The binding site on YkuJ, from Leuconostoc, mixes oily leucine, isoleucine and aromatic side chains with charged ones, mostly acidic. A binder has to cover the greasy patches without stranding the neighbouring charges away from water. All structures and binding outcomes here come from a computational model, with nothing measured at the bench.

The target: MSPKKKQDTSNLKQILSRLRAMIDSNDNQYQTRRFDAFGIEAVSVDYDQLTGVWTVHEHREVRQFQFDDIDLVAIEIYDVLHDLRLIF

The starting design, a 76-residue minibinder: DLQKRMFRRFMERKFDVGLELVREFFAMKGAEPPSEAEFRREYEAAIDATEDRVRGDVDAQRAYHAFMRLILRRAQ

Each round mutates the parent, meaning the best binder so far. Mutated residues always belong to the binder, and the partners they touch belong to the target.

## Round 1: Val58 and Gln61

The mutations are valine 58 to aspartate and glutamine 61 to glutamate, in helix 3. Both original residues rest on the target's Phe65, and Gln61 hydrogen-bonds to Glu76. Carrying the pair, the binder is predicted to attach less firmly.

Asp58 hardly reaches Phe65, while Glu61 pairs with Arg63 but sits near the acidic Glu76. Either mutation could be responsible, and neither is kept.

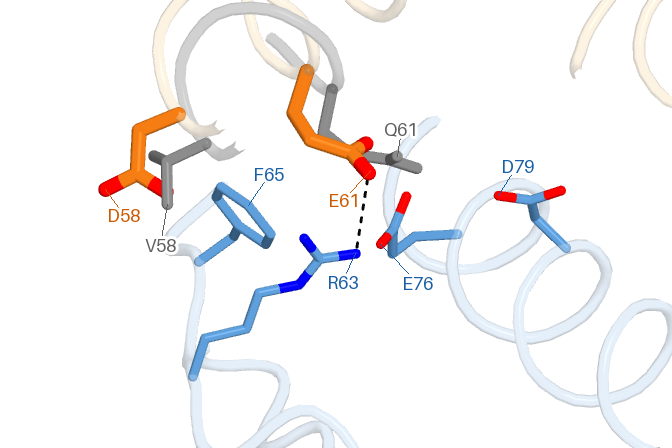
Valine 58 to aspartate and glutamine 61 to glutamate, with old side chains gray, new ones orange, and target residues including Arg63, Phe65 and Glu76 blue. Dashes in these pictures mark polar contacts in a single prediction; some don't hold up in repeat predictions, and the text doesn't count them.

## Round 2: Gln61

Glutamine 61, against Phe65 and Glu76, changes to arginine. Set against the parent, this variant has superior predicted binding and takes its place.

Arg61 forms a salt bridge with Glu76 and lies against Phe65 and the like-charged Arg63. Elsewhere, the binder's Phe25 gains contact with Leu16 and Ile75, so the benefit may be partly indirect.

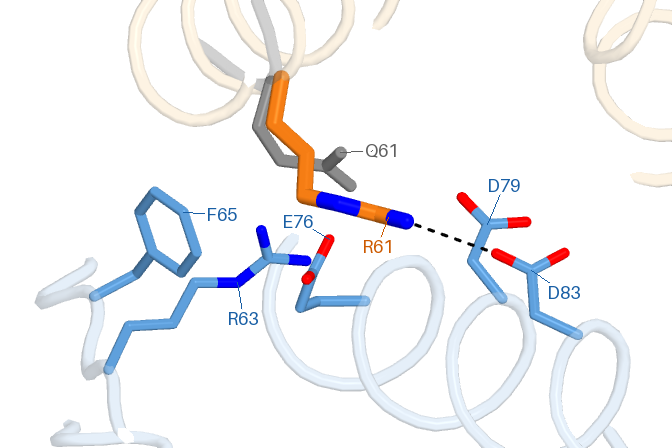
Glutamine 61 to arginine, beside the target's Arg63, Phe65 and Glu76.

## Round 3: Asp48 and Arg61

Aspartate 48, in helix 2 with no steady target contact, changes to glutamate, and arginine 61, Glu76's partner, returns to glutamine. Afterward, the binder shows a large loss in predicted affinity, so the parent stays.

Glu48 finds no partner either. A hydrogen bond replaces the Glu76 salt bridge, and the binder's Phe25 loses Leu16 and Ile75. Both shifts may matter, but neither mutation is isolated.

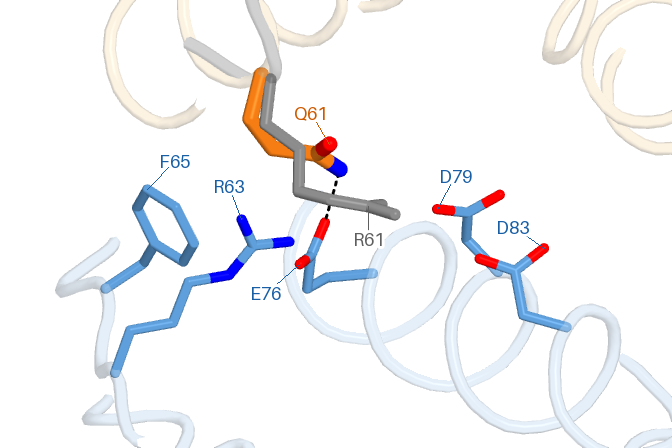
Arginine 61 to glutamine, near the target's Phe65 and Glu76.

## Round 4: Val17

In helix 1, valine 17, which leans on Tyr78 and His82, changes to serine. The binder is expected to hold less firmly, and the mutation is dropped.

Ser17 leaves both rings and only grazes Asp79. The binder's Phe25 again loses Leu16 and Ile75, suggesting a cost beyond the mutated site.

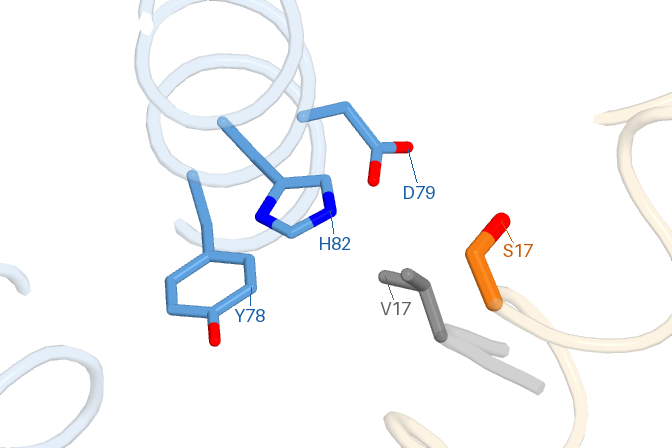
Valine 17 to serine, with the target's Tyr78, Asp79 and His82.

## Round 5: Phe25 and Lys29

Further along helix 1 come phenylalanine 25 to leucine and lysine 29 to arginine. Phe25 touches Leu12, Leu16, Asp71 and Ile75, while Lys29 just brushes Asp71. Modelled binding proves superior to the parent's, and both mutations carry forward.

Leu25 keeps Leu12 and Ile75, and Arg29 forms a salt bridge with Asp71. The gain could reflect an easier fit, the new charge pair or both.

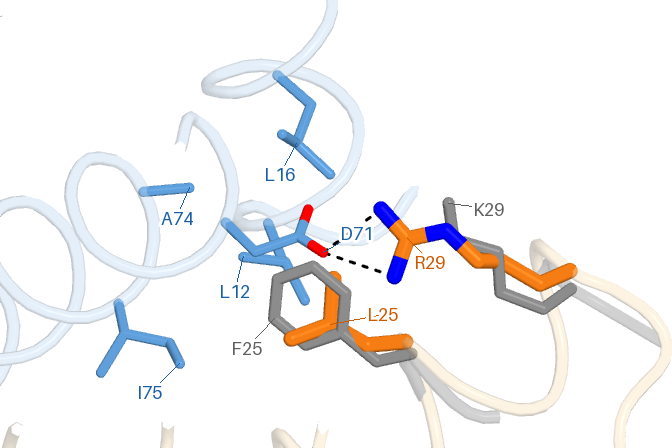
Phenylalanine 25 to leucine and lysine 29 to arginine, by the target's Leu12, Asp71 and Ile75.

## Round 6: Glu20 and Arg61

Glutamate 20, skimming Tyr78 from helix 1, changes to leucine, and arginine 61, paired with Glu76, to glutamine. Predicted affinity is on a par with that of the parent, which stays.

Leu20 still only skims Tyr78, and Gln61 hydrogen-bonds to Glu76. Arginine seems dispensable in this parent, unless the leucine masks its loss.

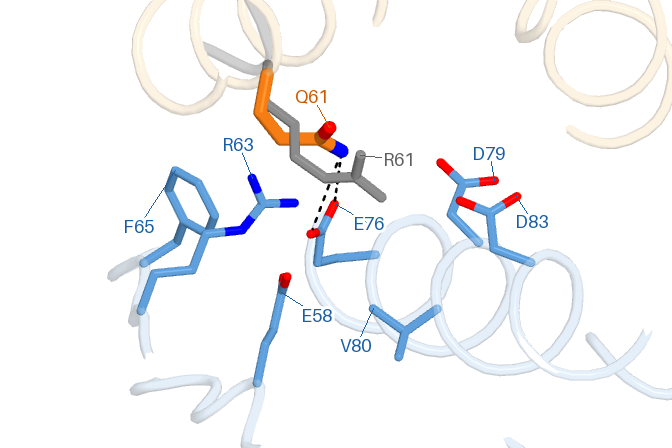
Arginine 61 to glutamine, among the target's Arg63, Phe65 and Glu76.

## Round 7: Glu24 and Leu72

Glutamate 24, which hydrogen-bonds to Ser10 and touches Leu12, changes to methionine. The binder's leucine 72, in faint contact with Asp71 and Ile75, changes to proline. With both, the binder is predicted to attach far less firmly, and they are discarded.

Met24 trades its hydrogen bond for packing against Thr9, Leu12 and Tyr78. Pro72 has no steady contact and, lacking a backbone amide hydrogen, may disturb helix 3.

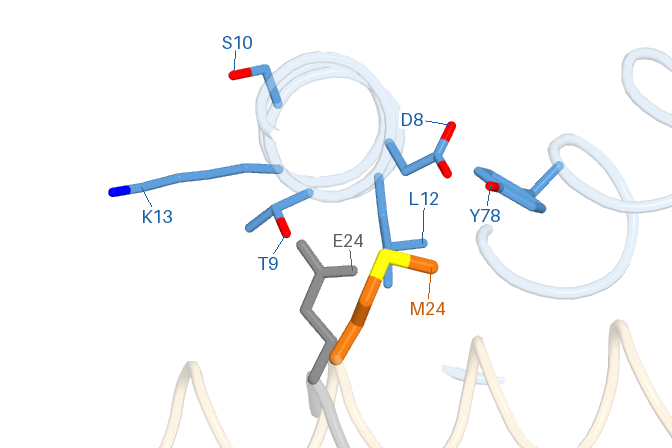
Glutamate 24 to methionine, near the target's Thr9, Ser10, Leu12 and Tyr78.

## Round 8: Leu21 and Arg69

Leucine 21, nestled among Leu12, Ile75 and Tyr78, changes to valine. Arginine 69, which pairs with Asp68 and lies on the target's Leu72, changes to tryptophan. Computed binding is far inferior to the parent's, so neither survives.

The shorter Val21 misses Leu12, and Trp69 keeps the packing but forfeits the salt bridge. Either loss could account for the drop.

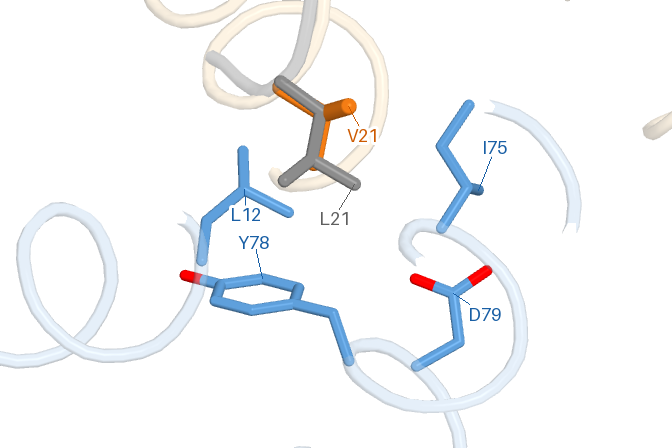
Leucine 21 to valine, facing the target's Leu12, Ile75 and Tyr78.

## Round 9: Glu24 and Tyr64

Glutamate 24, on Ser10 and Leu12, changes to tyrosine, and tyrosine 64, lightly touching Ile75 and Asp79, to proline. A large loss in predicted affinity follows, leaving the parent in place.

The variant cannot be placed reliably on the target, so its contacts are unknown. Proline inside helix 3 is a plausible but unproven cause.

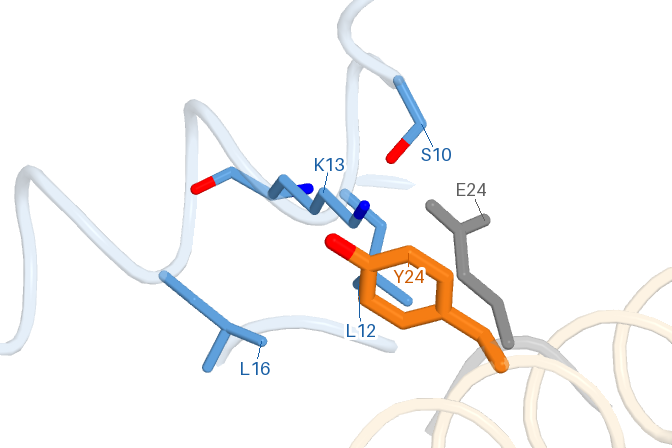
Glutamate 24 to tyrosine, overlaid on the parent's pose beside the target's Ser10 and Leu12.

## Round 10: Glu20 and Arg29

Glutamate 20, scarcely reaching Tyr78, changes to phenylalanine, and arginine 29, paired with Asp71, returns to lysine. This binder is predicted to attach more firmly and becomes the parent.

Phe20 settles against Asp8 and Tyr78, Lys29 maintains the salt bridge, and the binder's Glu24 shifts its hydrogen bond to Thr9. The added ring packing may help, though neither mutation is tested alone.

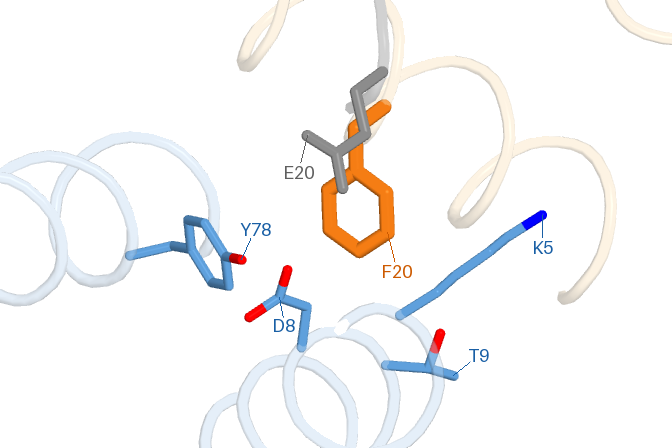
Glutamate 20 to phenylalanine, beside the target's Asp8, Thr9 and Tyr78.

## Round 11: Arg61 and Arg69

Arginine 61 changes to histidine and arginine 69 to tyrosine; they pair with Glu76 and Asp68, respectively. Modelled binding is indistinguishable from the parent's, and the arginines stay.

Both salt bridges vanish, but His61 hydrogen-bonds to Arg63 and touches Phe65, while Tyr69 rests on the target's Leu72. These contacts may be enough to compensate.

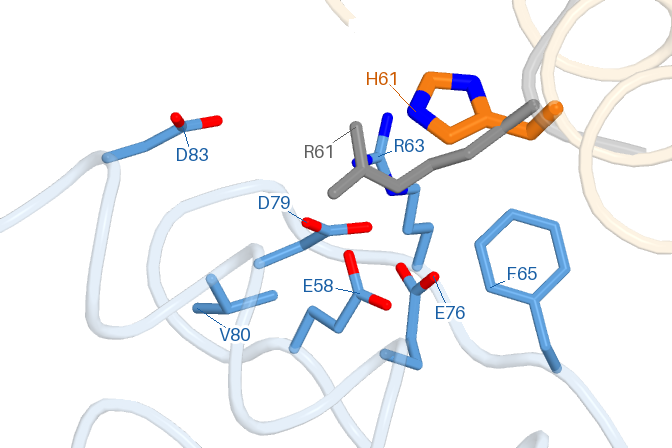
Arginine 61 to histidine, with the target's Arg63, Phe65 and Glu76.

## Round 12: Arg61

Arginine 61 to glutamate reverses the charge facing Glu76. The binder shows parity in predicted affinity with the parent, which is retained.

Glu61 sits near Glu76 but pairs with Arg63 and still touches Phe65. With both charges on offer, this spot apparently gives either sign one attraction and one repulsion.

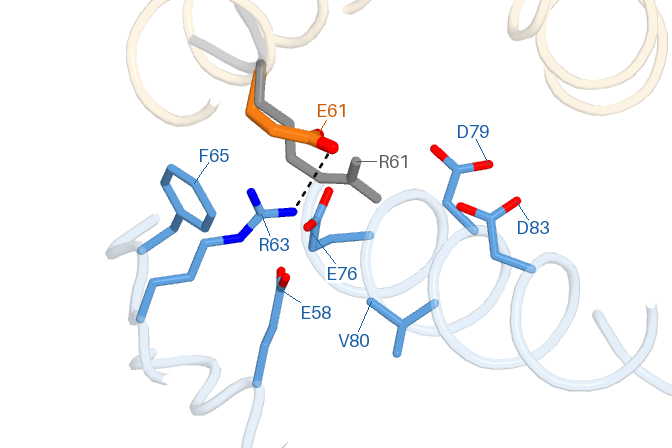
Arginine 61 to glutamate, near the target's Arg63 and Glu76.

## Round 13: Arg61

Arginine 61, against Arg63, Phe65 and Glu76, now changes to lysine. The binder is expected to attach about as firmly, so the parent stands.

Lys61 reproduces the packing and the Glu76 salt bridge, probably because it too is long and positive.

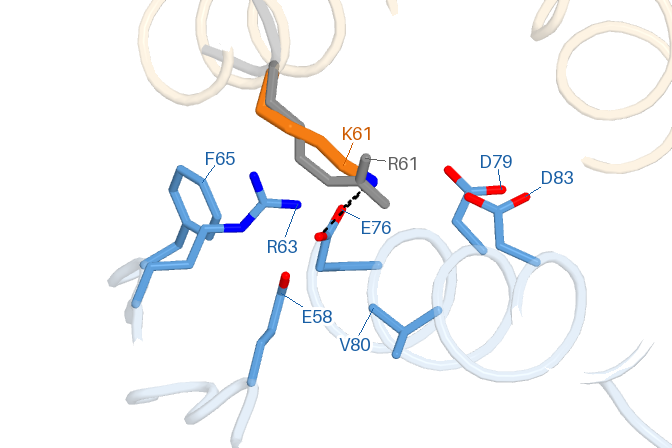
Arginine 61 to lysine, by the target's Arg63, Phe65 and Glu76.

## Round 14: Asp57

In helix 3, aspartate 57, salt-bridged to Arg63, changes to glutamate. Computed binding is indistinguishable from the parent's, and aspartate stays.

Glu57 makes the same bridge, suggesting that the flexible pair absorbs the extra methylene.

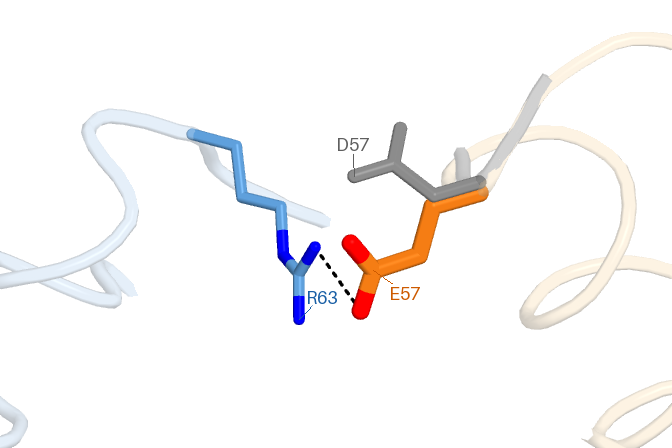
Aspartate 57 to glutamate, with the target's Arg63.

## Round 15: Phe20 and Met68

Phenylalanine 20, on Asp8 and Tyr78, changes to methionine, and methionine 68, reaching Ile75 from helix 3, to isoleucine. The binder loses predicted affinity, and both mutations are dropped.

Met20 retains only Tyr78, Ile68 swaps Ile75 for the target's Leu72, and the binder's Glu24 loses its hydrogen bond to Thr9. Both replacements are hydrophobic, so shape probably matters at one or both sites.

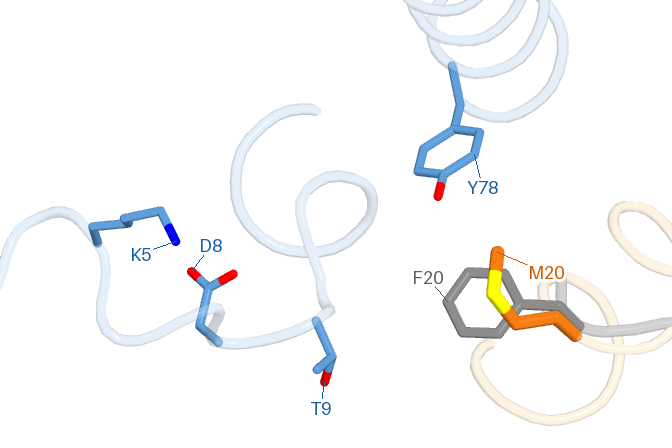
Phenylalanine 20 to methionine, near the target's Asp8 and Tyr78.

## Round 16: Val17

Valine 17, still on Tyr78 and His82, changes to serine in the current parent. The binder is predicted to hold about equally firmly, and valine remains.

Ser17 again abandons both rings and grazes Asp79, so its own contacts do not explain the difference from round 4. Perhaps the binder's Phe20 and Leu25 now steady helix 1.

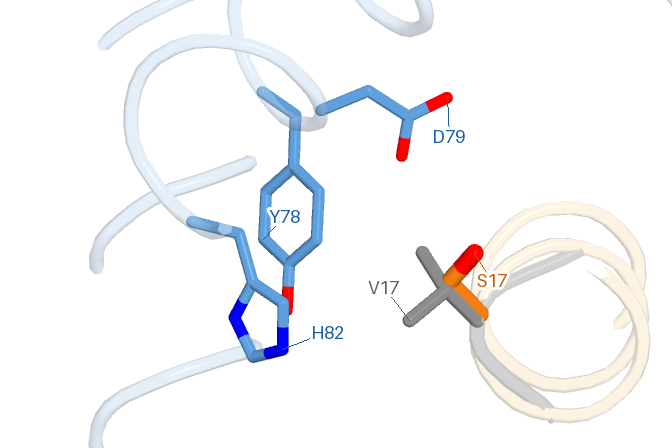
Valine 17 to serine, beside the target's Tyr78, Asp79 and His82.

## Round 17: Leu25 and Asp57

Leucine 25, touching Leu12, Asp71 and Ile75, changes to histidine, and aspartate 57, paired with Arg63, to glutamate. Predicted binding is inferior to the parent's, so neither is kept.

His25 touches only Asp71, Glu57 hardly reaches Arg63, and the binder's Lys29 loses its salt bridge. Since Glu57 alone is neutral, the likely cause is a polar ring in a greasy spot.

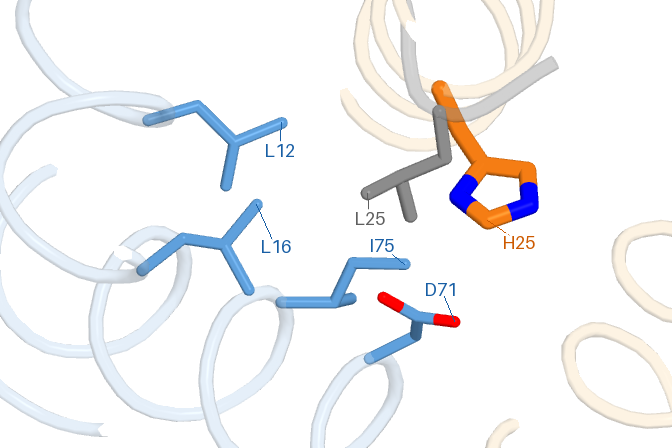
Leucine 25 to histidine, among the target's Leu12, Asp71 and Ile75.

## What this target wants

The best design comes from round 10, with predicted binding far better than the start's. It differs by Phe20, Leu25 and Arg61: DLQKRMFRRFMERKFDVGLFLVRELFAMKGAEPPSEAEFRREYEAAIDATEDRVRGDVDARRAYHAFMRLILRRAQ

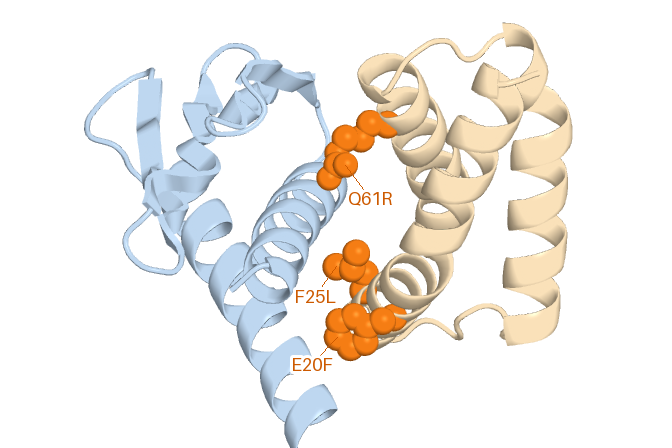
The final complex, with the target pale blue, the binder pale orange and side chains changed from the start as orange spheres.

The predictions favor a hydrophobic face on helix 1: Phe20 against the target's Tyr78, Leu21 and Leu25 over Leu12 and Ile75, and the untested Met28 reaching Leu16. Contact between position 25 and Ile75 repeatedly tracks the outcome, while the need for Val17 depends on the parent. Alongside, the binder's Glu24 hydrogen-bonds to Thr9, and a positive residue at 29 meets Asp71.

On helix 3, the favored design puts an acid at 57 beside Arg63, Val58 and His65 on Phe65, Met68 on Ile75, and Arg69 by Asp68. Arginine at 61 helps early, but lysine or glutamate serves equally in the final design, each still touching Phe65.

The predictions argue against histidine at 25. More tentatively, because these mutations come in pairs, they also disfavor proline in helix 3, aspartate at 58, and shorter, branched side chains at 21 and 68.